Q: The target is 5-formyltetrahydrofolate cyclo-ligase from Saccharomycetales.

Target sequence: MSSKQVFREGLKAVLSKIPAIELDKQSVAITNAVLPLVQQYQSVACYMNMDNSEVKTHDILRRLFLANKTVYLPRCTNTKVTGQISLRPNKKNHPHLTFHKMQSWEQVQNLTPQGKYKLKEPPEETPMPMPPQLDVILVPGVGFSLNGGKRIGHGAGFYDDFFQRYQLHHNGEKPLLIGIALKEQLIDDIPTADHDYSMDCIVVGDGSVHWFK

Starting minibinder sequence: SREERRRRFRSILREILRKAGIDAGSSEESEFDEVFGAAESSSEDDPEEAFAAALGALLAERFGLSVLRRLAR

Predicted complex (target, then binder):
């Protein structure tokens, strides 16, 4: 158990106490700032928020479908289940994400909580092939730093693992990474390891947009 | 064992408090017992997760977001 794990749990407690109207206000501001940024792109990945601890993504997803984007949703899985190679030293199997193309907004609205984490995810049909093109990923996190676009994830390494897998399958190319953050999730500085990915852009709950190199 | 788990959690607690820049006092000692109680009464599946959740919540409520953020560094 690390100090980062205690931080994650403490911030989750803080975020769960944000009044619903304030969470809605920040989520609307983020939605309005994000949609223009992705307008020029066709394929967009966006997660579904689990609870009050995250930006609400429902309206982002709805508007992506209204704009006829190719929309991908993540599924939490494991290399033991999917048969995909391990990217972690000394681990044969580990958690990772697969991304699944959604056919319609209606399909997304009908998703039910599934699996160990009770997440609204695409059903496990088969291991999805790597998306052939993914222009933009809207990236969740627990904490973000505007100093270099750094991020602390939820601890399982899901997103950093996927970024690495994507690059392996696409000759080193990477999607545009846009972090979406509540104001309370901003941190002055985040130490990162070599395998941690930085965001290209962070959109904050006050509606501000921050680009990094 | 339960006794070994408590001893380990006390060691972890001291390191977390040191990193956050908090000197434990007698009032924190009673809240400290509550953190262990939450970890012990939680699901048997992950007492460490329950301990981290109780401690994180305590630090956030007692000392605020700025102190909690020191743990992310």
């Amino acid at each position: 158990m690390s100090s980062k794990q205690v931080f994650r749990e403490g911030l989750k407690a803080v975020l769960s106490k944000i009044p619903a109207i304030e969470l809605d206000k920040q989520s609307v501001a983020i939605t309005n700032a994000v949609l223009p940024l992705v307008q020029q792109y066709q394929s967009v990945a966006c997660y579904m928020n689990m609870d009050n601890s995250e930006v609400k993504t429902h309206d982002i997803l709805r508007r992506l479908f209204l704009a006829n984007k190719t929309v991908y949703l993540p599924r939490c899985t494991n290399t033991k289940v999917t048969g995909q190679i391990s990217l972690r030293p000394n681990k044969k199997n580990h958690p990772h994400l697969t991304f699944h193309k959604m056919q319609s907004w209606e399909q997304v609205q009908n998703l039910t909580p599934q699996g160990k984490y009770k997440l609204k995810e695409p059903p496990e049909e088969t291991p999805m092939p790597m998306p052939p093109q993914l222009d933009v990923i809207l990236v969740p996190g627990v904490g973000f730093s505007l100093n270099g676009g750094k991020r602390i994830g939820h601890g399982a390494g899901f997103y950093d693992d996927f970024f690495q897998r994507y690059q392996l399958h696409h000759n080193g190319e990477k999607p545009l990474l846009i972090g979406i953050a509540l104001k309370e999730q901003l941190i002055d500085d985040i130490p990162t390891a070599d395998h941690d990915y930085s965001m290209d852009c962070i959109v904050v709950g006050d509606g501000s947009v921050h680009w990094f190199k | 064992s339960r006794e070994e788990r408590r001893r380990r959690f006390r060691s972890i607690l001291r390191e977390i408090l040191r990193k956050a820049g908090i000197d434990a006092g007698s009032s924190e000692e009673s809240e400290f017992d509550e953190v262990f109680g939450a970890a012990e009464s939680s699901s048997e599946d992950d007492p460490e997760e329950a301990f981290a959740a109780a401690l994180g919540a305590l630090l956030a409520e007692r000392f605020g977001l700025s102190v909690l953020r020191r743990l992310a560094r």

A: All structures and binding effects described here are computed, not measured in a laboratory.

Q: Does Leu71→Tyr in the binder improve complementarity with the target?

A: No, predicted binding worsens greatly. Leu71, in helix 4, rests against the target's Ser3, Val6 and Phe7, and its backbone hydrogen-bonds to Ser3. With tyrosine, no reliable bound arrangement emerges, which suggests that the larger, rigid ring fits this spot poorly. The starting sequence remains the working design.

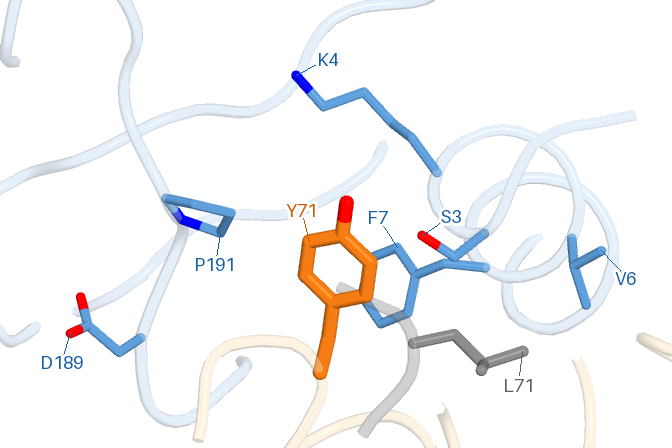
Leu71→Tyr near the target's Ser3, Val6 and Phe7, with the old side chain gray, the new one orange and target residues blue. The close-ups each come from a single predicted structure, whose polar contacts are dashed; some don't hold up in repeat predictions, and the text doesn't count them.

Q: Is combining Ile12→Leu, Lys19→Tyr, Phe51→Met and Leu68→Phe bad news for binding?

A: Yes, predicted binding falls, so the set is dropped. Leu12 extends its reach from the target's Met1 to Ser2, Ser3 and Val6. However, Tyr19 loses lysine's hydrogen bond to the target's Ser3, Met51 lets go of Met1, and Phe68 keeps Phe7 but loses Gly10. The binder also shifts, breaking the hydrogen bonds from its Arg69 and Leu71. No single mutation can be blamed.

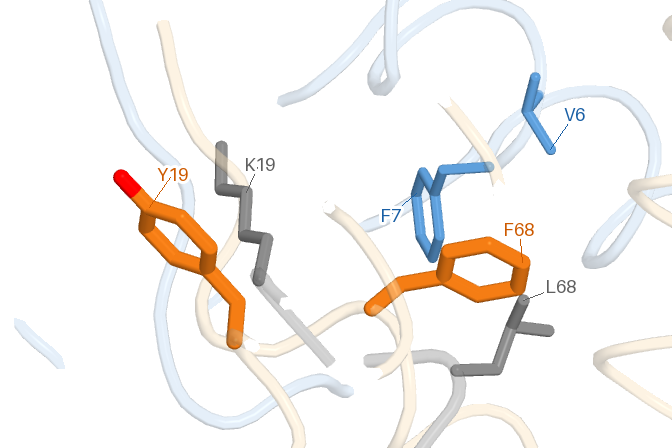
Leu68→Phe and Lys19→Tyr, with the old binder laid onto the new pose and the target's Val6 and Phe7 drawn.

Q: I'm thinking about Ala72→Leu for the binder. Worth it?

A: Probably, yes. A gain in binding is predicted. Both residues touch the target's Phe7 and Ile187 from helix 4, but leucine presumably covers these hydrophobic side chains more fully than alanine's methyl can. The binder's Arg69 also settles against Ile187, while losing its hydrogen bond to the target's Glu184 backbone. Leu72 joins the working design.

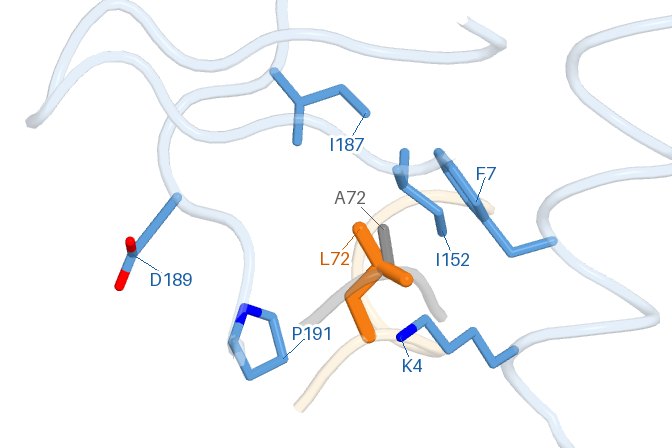
Ala72→Leu beside the target's Phe7, Ile187 and Pro191.

Q: Does the variant with Ile12→Phe, Glu48→Met, Ala57→Gly and Glu61→Arg outperform the working design?

A: No, it is predicted to underperform badly and has no dependable docking position. Before the change, Ile12 in helix 1 lies against the target's Met1, while the other three, in helix 3, only graze the target. Phenylalanine might crowd Met1, or glycine might loosen the helix, but their effects can't be separated. None is kept.

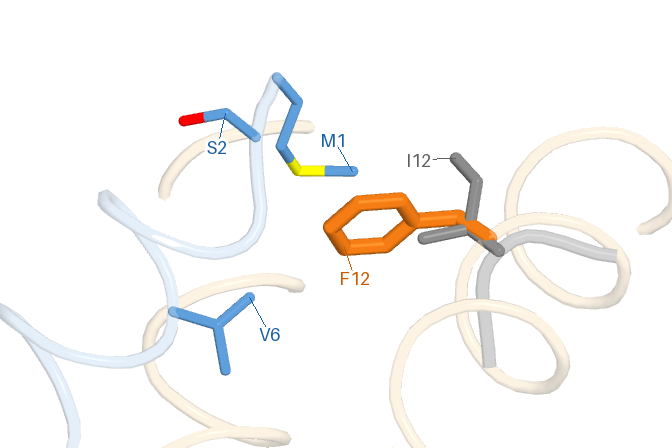
Ile12→Phe near the target's Met1, Ser2 and Val6.

Q: Is the Leu68→Glu variant worse at binding than the working design?

A: Yes, far worse in the prediction, with no convincing placement on the target. Leu68 in helix 4 covers the target's Phe7 and Gly10. Burying a carboxylate against that nonpolar surface would likely mean shedding water with little in return. Leucine stays.

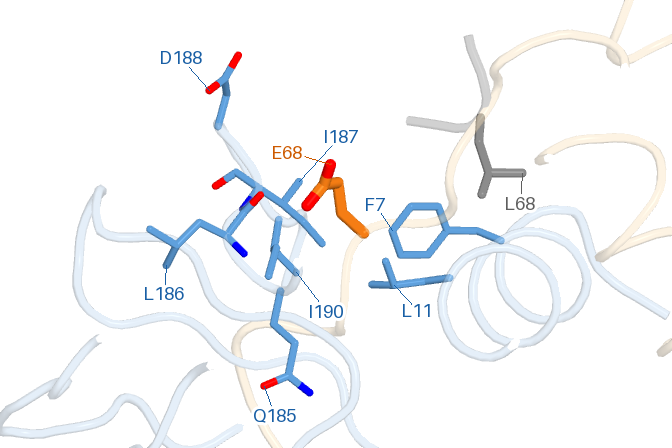
Leu68→Glu, with the variant laid onto the earlier pose near the target's Phe7, Leu11 and Ile187.

Q: Does Ala53→Leu improve the fit at the interface?

A: No, modelled binding worsens, and alanine is retained. Either side chain touches the target's Glu9 from helix 3, so the contacts don't explain the loss. Extra hydrophobic bulk may simply be unwelcome beside a charged residue.

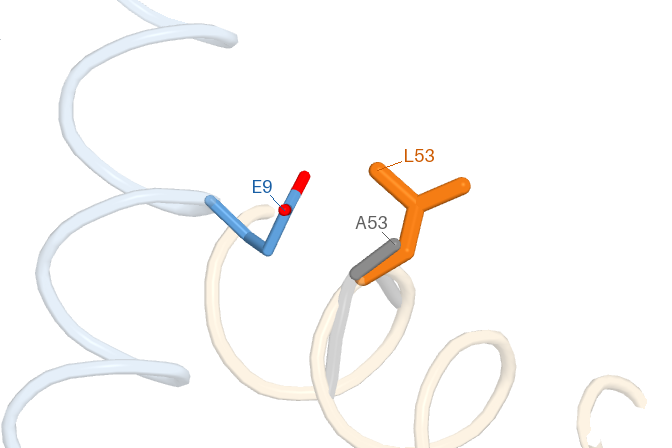
Ala53→Leu beside the target's Glu9.

Q: Would Gly56→Ala be bad news for the binder?

A: Yes, very bad news for predicted binding. Gly56 in helix 3 just brushes the target's Val6, Glu9 and Gly10, and with alanine the complex can't be placed with confidence. Alanine usually suits helices, but here the two helices may approach too closely to admit even a methyl. Glycine stays.

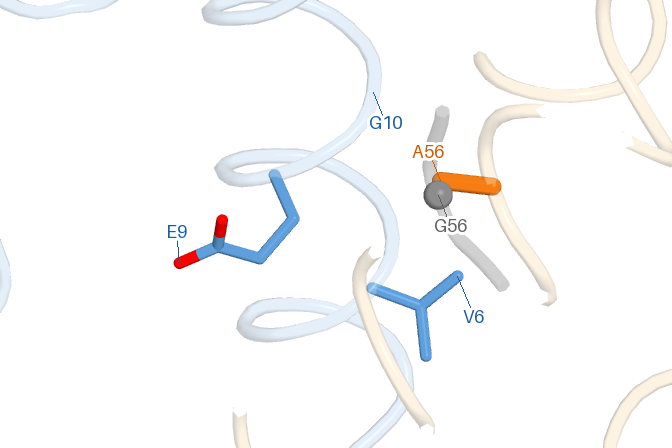
Gly56→Ala facing the target's Val6, Glu9 and Gly10.

Q: What about Arg69→Gln? Is it worth making?

A: Probably, yes, since binding is expected to improve. Arg69 in helix 4 leans on the target's Ile187 and hydrogen-bonds to the backbone of Leu186. Glutamine keeps the Ile187 contact and bonds to the backbone of Asp188 instead. A shorter, neutral amide may suit this loop better, although the binder's Leu72 loses touch with Ile187. Gln69 is carried forward.

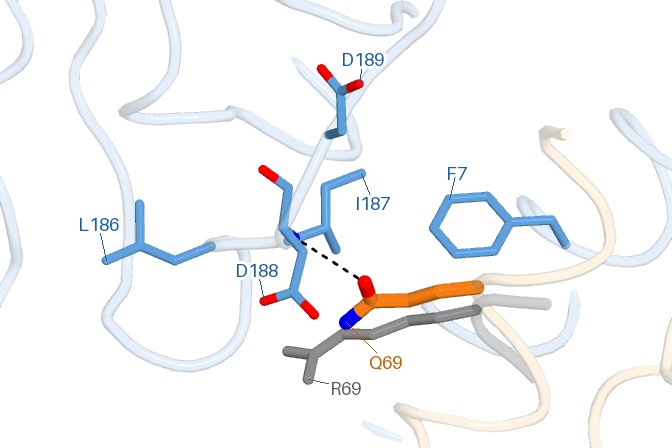
Arg69→Gln beside the target's Leu186, Ile187 and Asp188.

Q: Does the Glu48→Asp variant outperform the working design?

A: No, they are predicted to perform alike. Glu48 in helix 3 skims the target's Met1, and aspartate skims Met1 and Gln5. Shortening a peripheral side chain while keeping its charge seems to matter little, and the working design is unchanged.

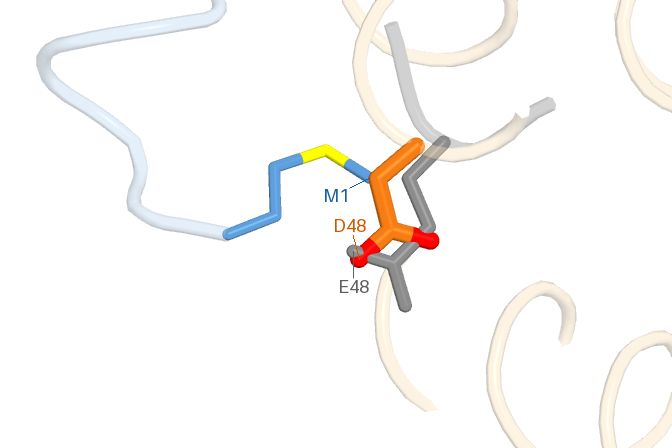
Glu48→Asp near the target's Met1.

Q: Is the variant with Leu13→Phe, Lys19→Ile, Glu48→Asp and Phe63→Tyr worse than the working design?

A: No, its predicted binding is better, and all four mutations are adopted. Ile19 in helix 1 replaces lysine's hydrogen bond to the target's Ser3 with side-chain packing. Asp48 now sits against the target's Met1, as does the binder's Phe9. Positions 13 and 63 have no lasting target contact before or after, so any effect there is probably indirect. Asp48 alone made no clear difference, and the gain can't be assigned to any one mutation.

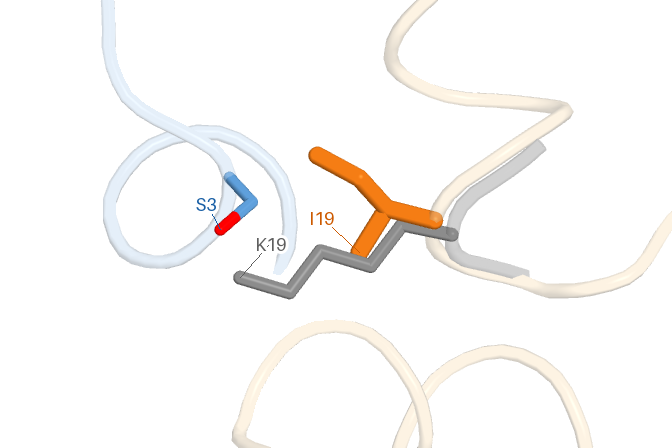
Lys19→Ile beside the target's Ser3.

Q: Does Gln69→Arg improve complementarity in this new background?

A: No, computed binding worsens, so glutamine stays. Arginine still touches the target's Ile187 and trades the backbone hydrogen bond at Asp188 for a salt bridge with its side chain. Elsewhere, the binder's Ala52 loses the target's Gln5. A salt bridge open to water may be worth little, and glutamine has now come out ahead in both backgrounds.

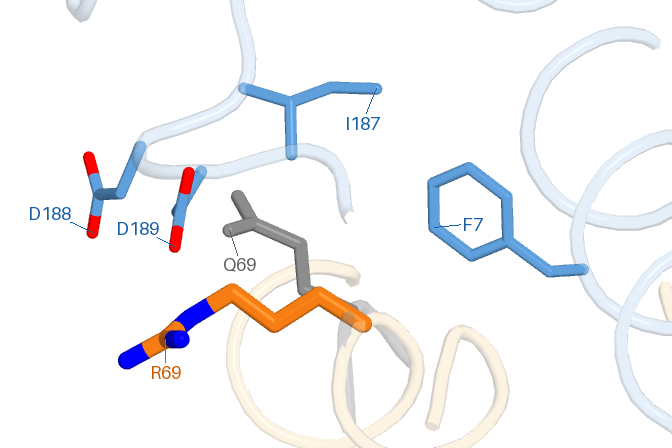
Gln69→Arg near the target's Ile187 and Asp188.

Q: Are Glu49→Met, Ala60→Leu, Gln69→Ser and Leu71→Gln together bad news for binding?

A: Yes, a steep drop is predicted, with no trustworthy bound structure, and the set is discarded. Glu49 hardly reaches the target's Gln5, but Ala60 sits against Gly10, where leucine may not fit. Serine could be too short to replace Gln69 at the target's loop, and Gln71 puts a polar group where leucine met Val6 and Phe7. Any of these could contribute.

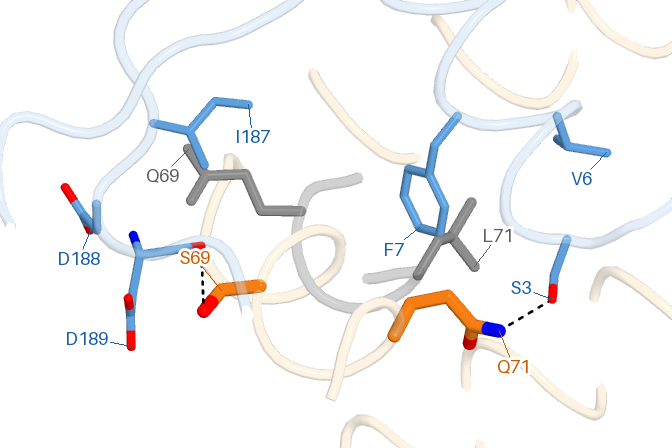
Leu71→Gln and Gln69→Ser near the target's Ser3, Val6, Phe7, Ile187 and Asp188.

Q: I'm considering Ile19→Ser. Is that worthwhile?

A: Probably not; binding is predicted to fall. Isoleucine reaches the target's Ser3, whereas serine makes no stable contact. The binder's Phe9 and Ile12 also leave the target's Met1, and its Ile16 leaves Ser3. New contacts with the target's Val6 and a salt bridge from binder Glu61 to target Lys17 apparently don't compensate. Ile19 stays, and may help seat helix 1.

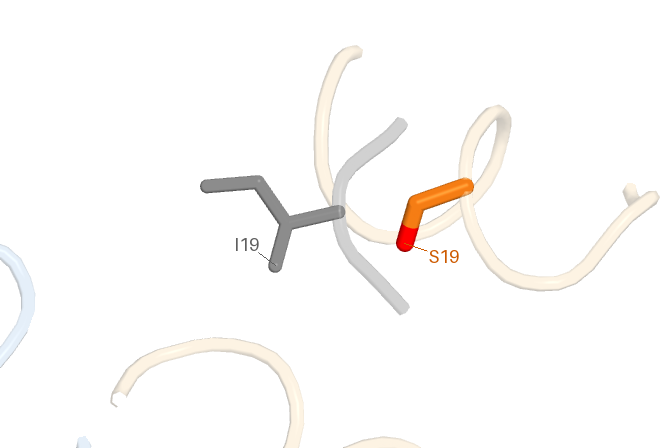
Ile19→Ser, with the old binder laid onto the new pose and no target residue close enough to draw.

Q: Does the Leu68→Tyr variant bind better than the working design?

A: No, it falls far behind in the prediction, and its placement is uncertain. Leucine's fit against the target's Phe7 and Gly10 seems hard to reproduce with a broad, hydroxyl-bearing ring. Together with the glutamate result, this points to a need for a compact, nonpolar side chain, and Leu68 is kept.

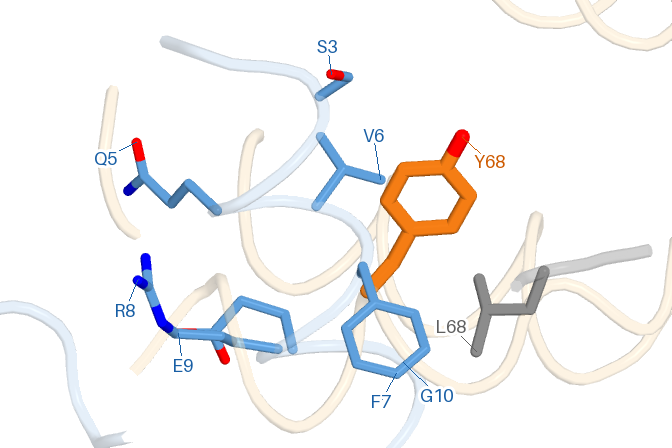
Leu68→Tyr, with the variant laid onto the earlier pose near the target's Val6, Phe7 and Gly10.

Q: Is the Gln69→Phe variant a weaker binder than the working design?

A: Yes, it is expected to be much weaker. Phenylalanine keeps the target's Ile187 and adds Phe7 and Ile190, but cannot make the hydrogen bond to the Asp188 backbone. Covering that backbone without a polar partner may cost more than the added packing earns. Gln69 remains.

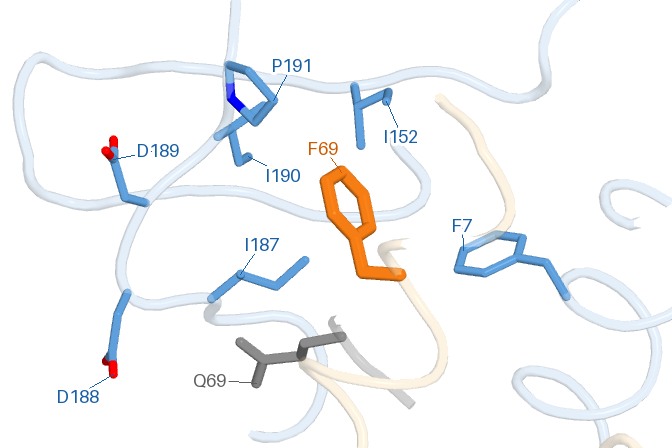
Gln69→Phe among the target's Phe7, Ile187, Asp188 and Ile190.

Q: Does Leu71→Gln on its own improve the interface?

A: No, predicted binding worsens sharply. The binder adopts a different pose, and Gln71 holds none of leucine's contacts with the target's Ser3, Val6 and Phe7. Glutamine is of similar size, so its polarity is a plausible cause. It could also account for the drop in the earlier combination containing it. Leucine is retained.

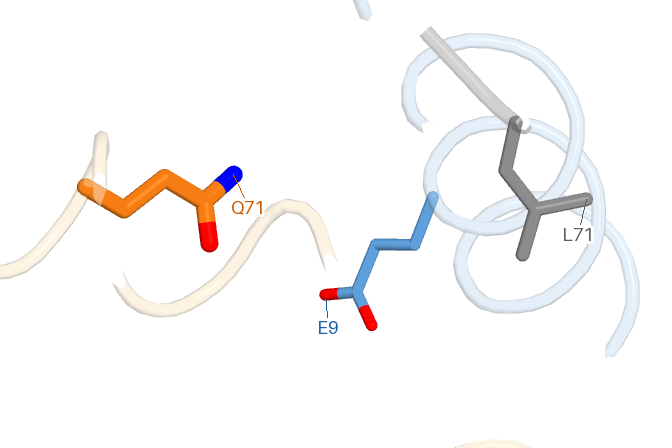
Leu71→Gln, with the old binder laid onto the new pose and the target's Glu9 drawn.

Q: Is Leu71→Phe bad news for binding?

A: Yes, the predicted loss is large, and leucine stays. Phenylalanine preserves the backbone hydrogen bond to the target's Ser3 and the packing on Ser3, Val6 and Phe7. Elsewhere, binder Leu65 gains target Leu11, while binder Ala52 loses target Gln5. These contacts don't explain so large a drop. Given the tyrosine and glutamine results, the site probably selects for leucine's shape as well as its hydrophobicity.

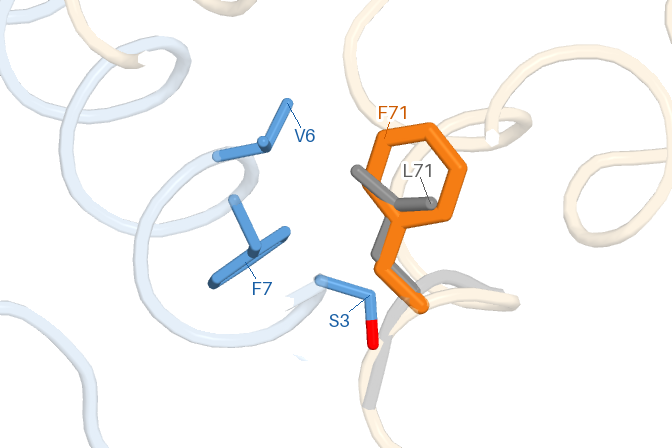
Leu71→Phe against the target's Ser3, Val6 and Phe7.

Q: Which design is best overall?

A: The one carrying Leu13→Phe, Lys19→Ile, Glu48→Asp, Phe63→Tyr, Arg69→Gln and Ala72→Leu. It is predicted to bind far better than the starting design, and its interface is modelled with confidence.

Final sequence: SREERRRRFRSIFREILRIAGIDAGSSEESEFDEVFGAAESSSEDDPDEAFAAALGALLAERYGLSVLQRLLR

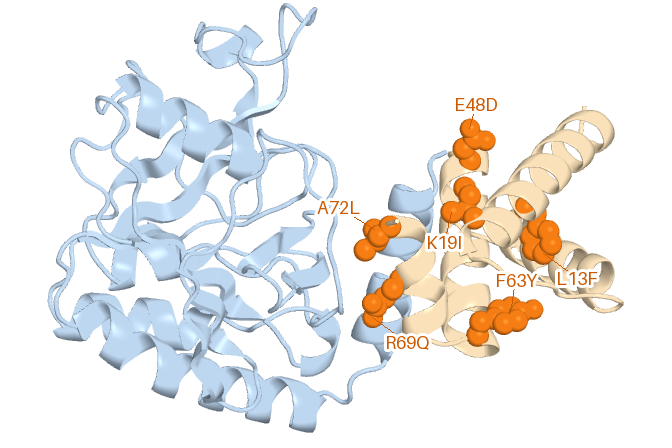
The final complex, with the target pale blue, the binder pale orange and the side chains that differ from the start as orange spheres.

Q: What does this target want from a binder?

A: The predictions favor close, aliphatic packing around the target's Val6, Phe7 and Gly10, supplied by the binder's Leu68 and Leu71. Leucine also beats alanine at binder position 72, where it ends up against the target's Phe7 and Pro191. At position 69 they favor glutamine, which both touches the target's Ile187 and hydrogen-bonds to its Asp188 backbone.

Along helix 3, they favor staying small, with Gly56 and Ala53 facing the target's helix. The binder's Phe9, Ile12, Asp48 and Phe51 surround the target's Met1, while Ile16 and Ile19 cover its Ser3, though of these only position 19 shows a preference in isolation, for isoleucine over serine.

The changes to avoid, by these predictions, are aromatic or polar replacements at 68 and 71, arginine or phenylalanine at 69, and added bulk at 53 or 56. Extra contacts or a new salt bridge do not by themselves mean better predicted binding.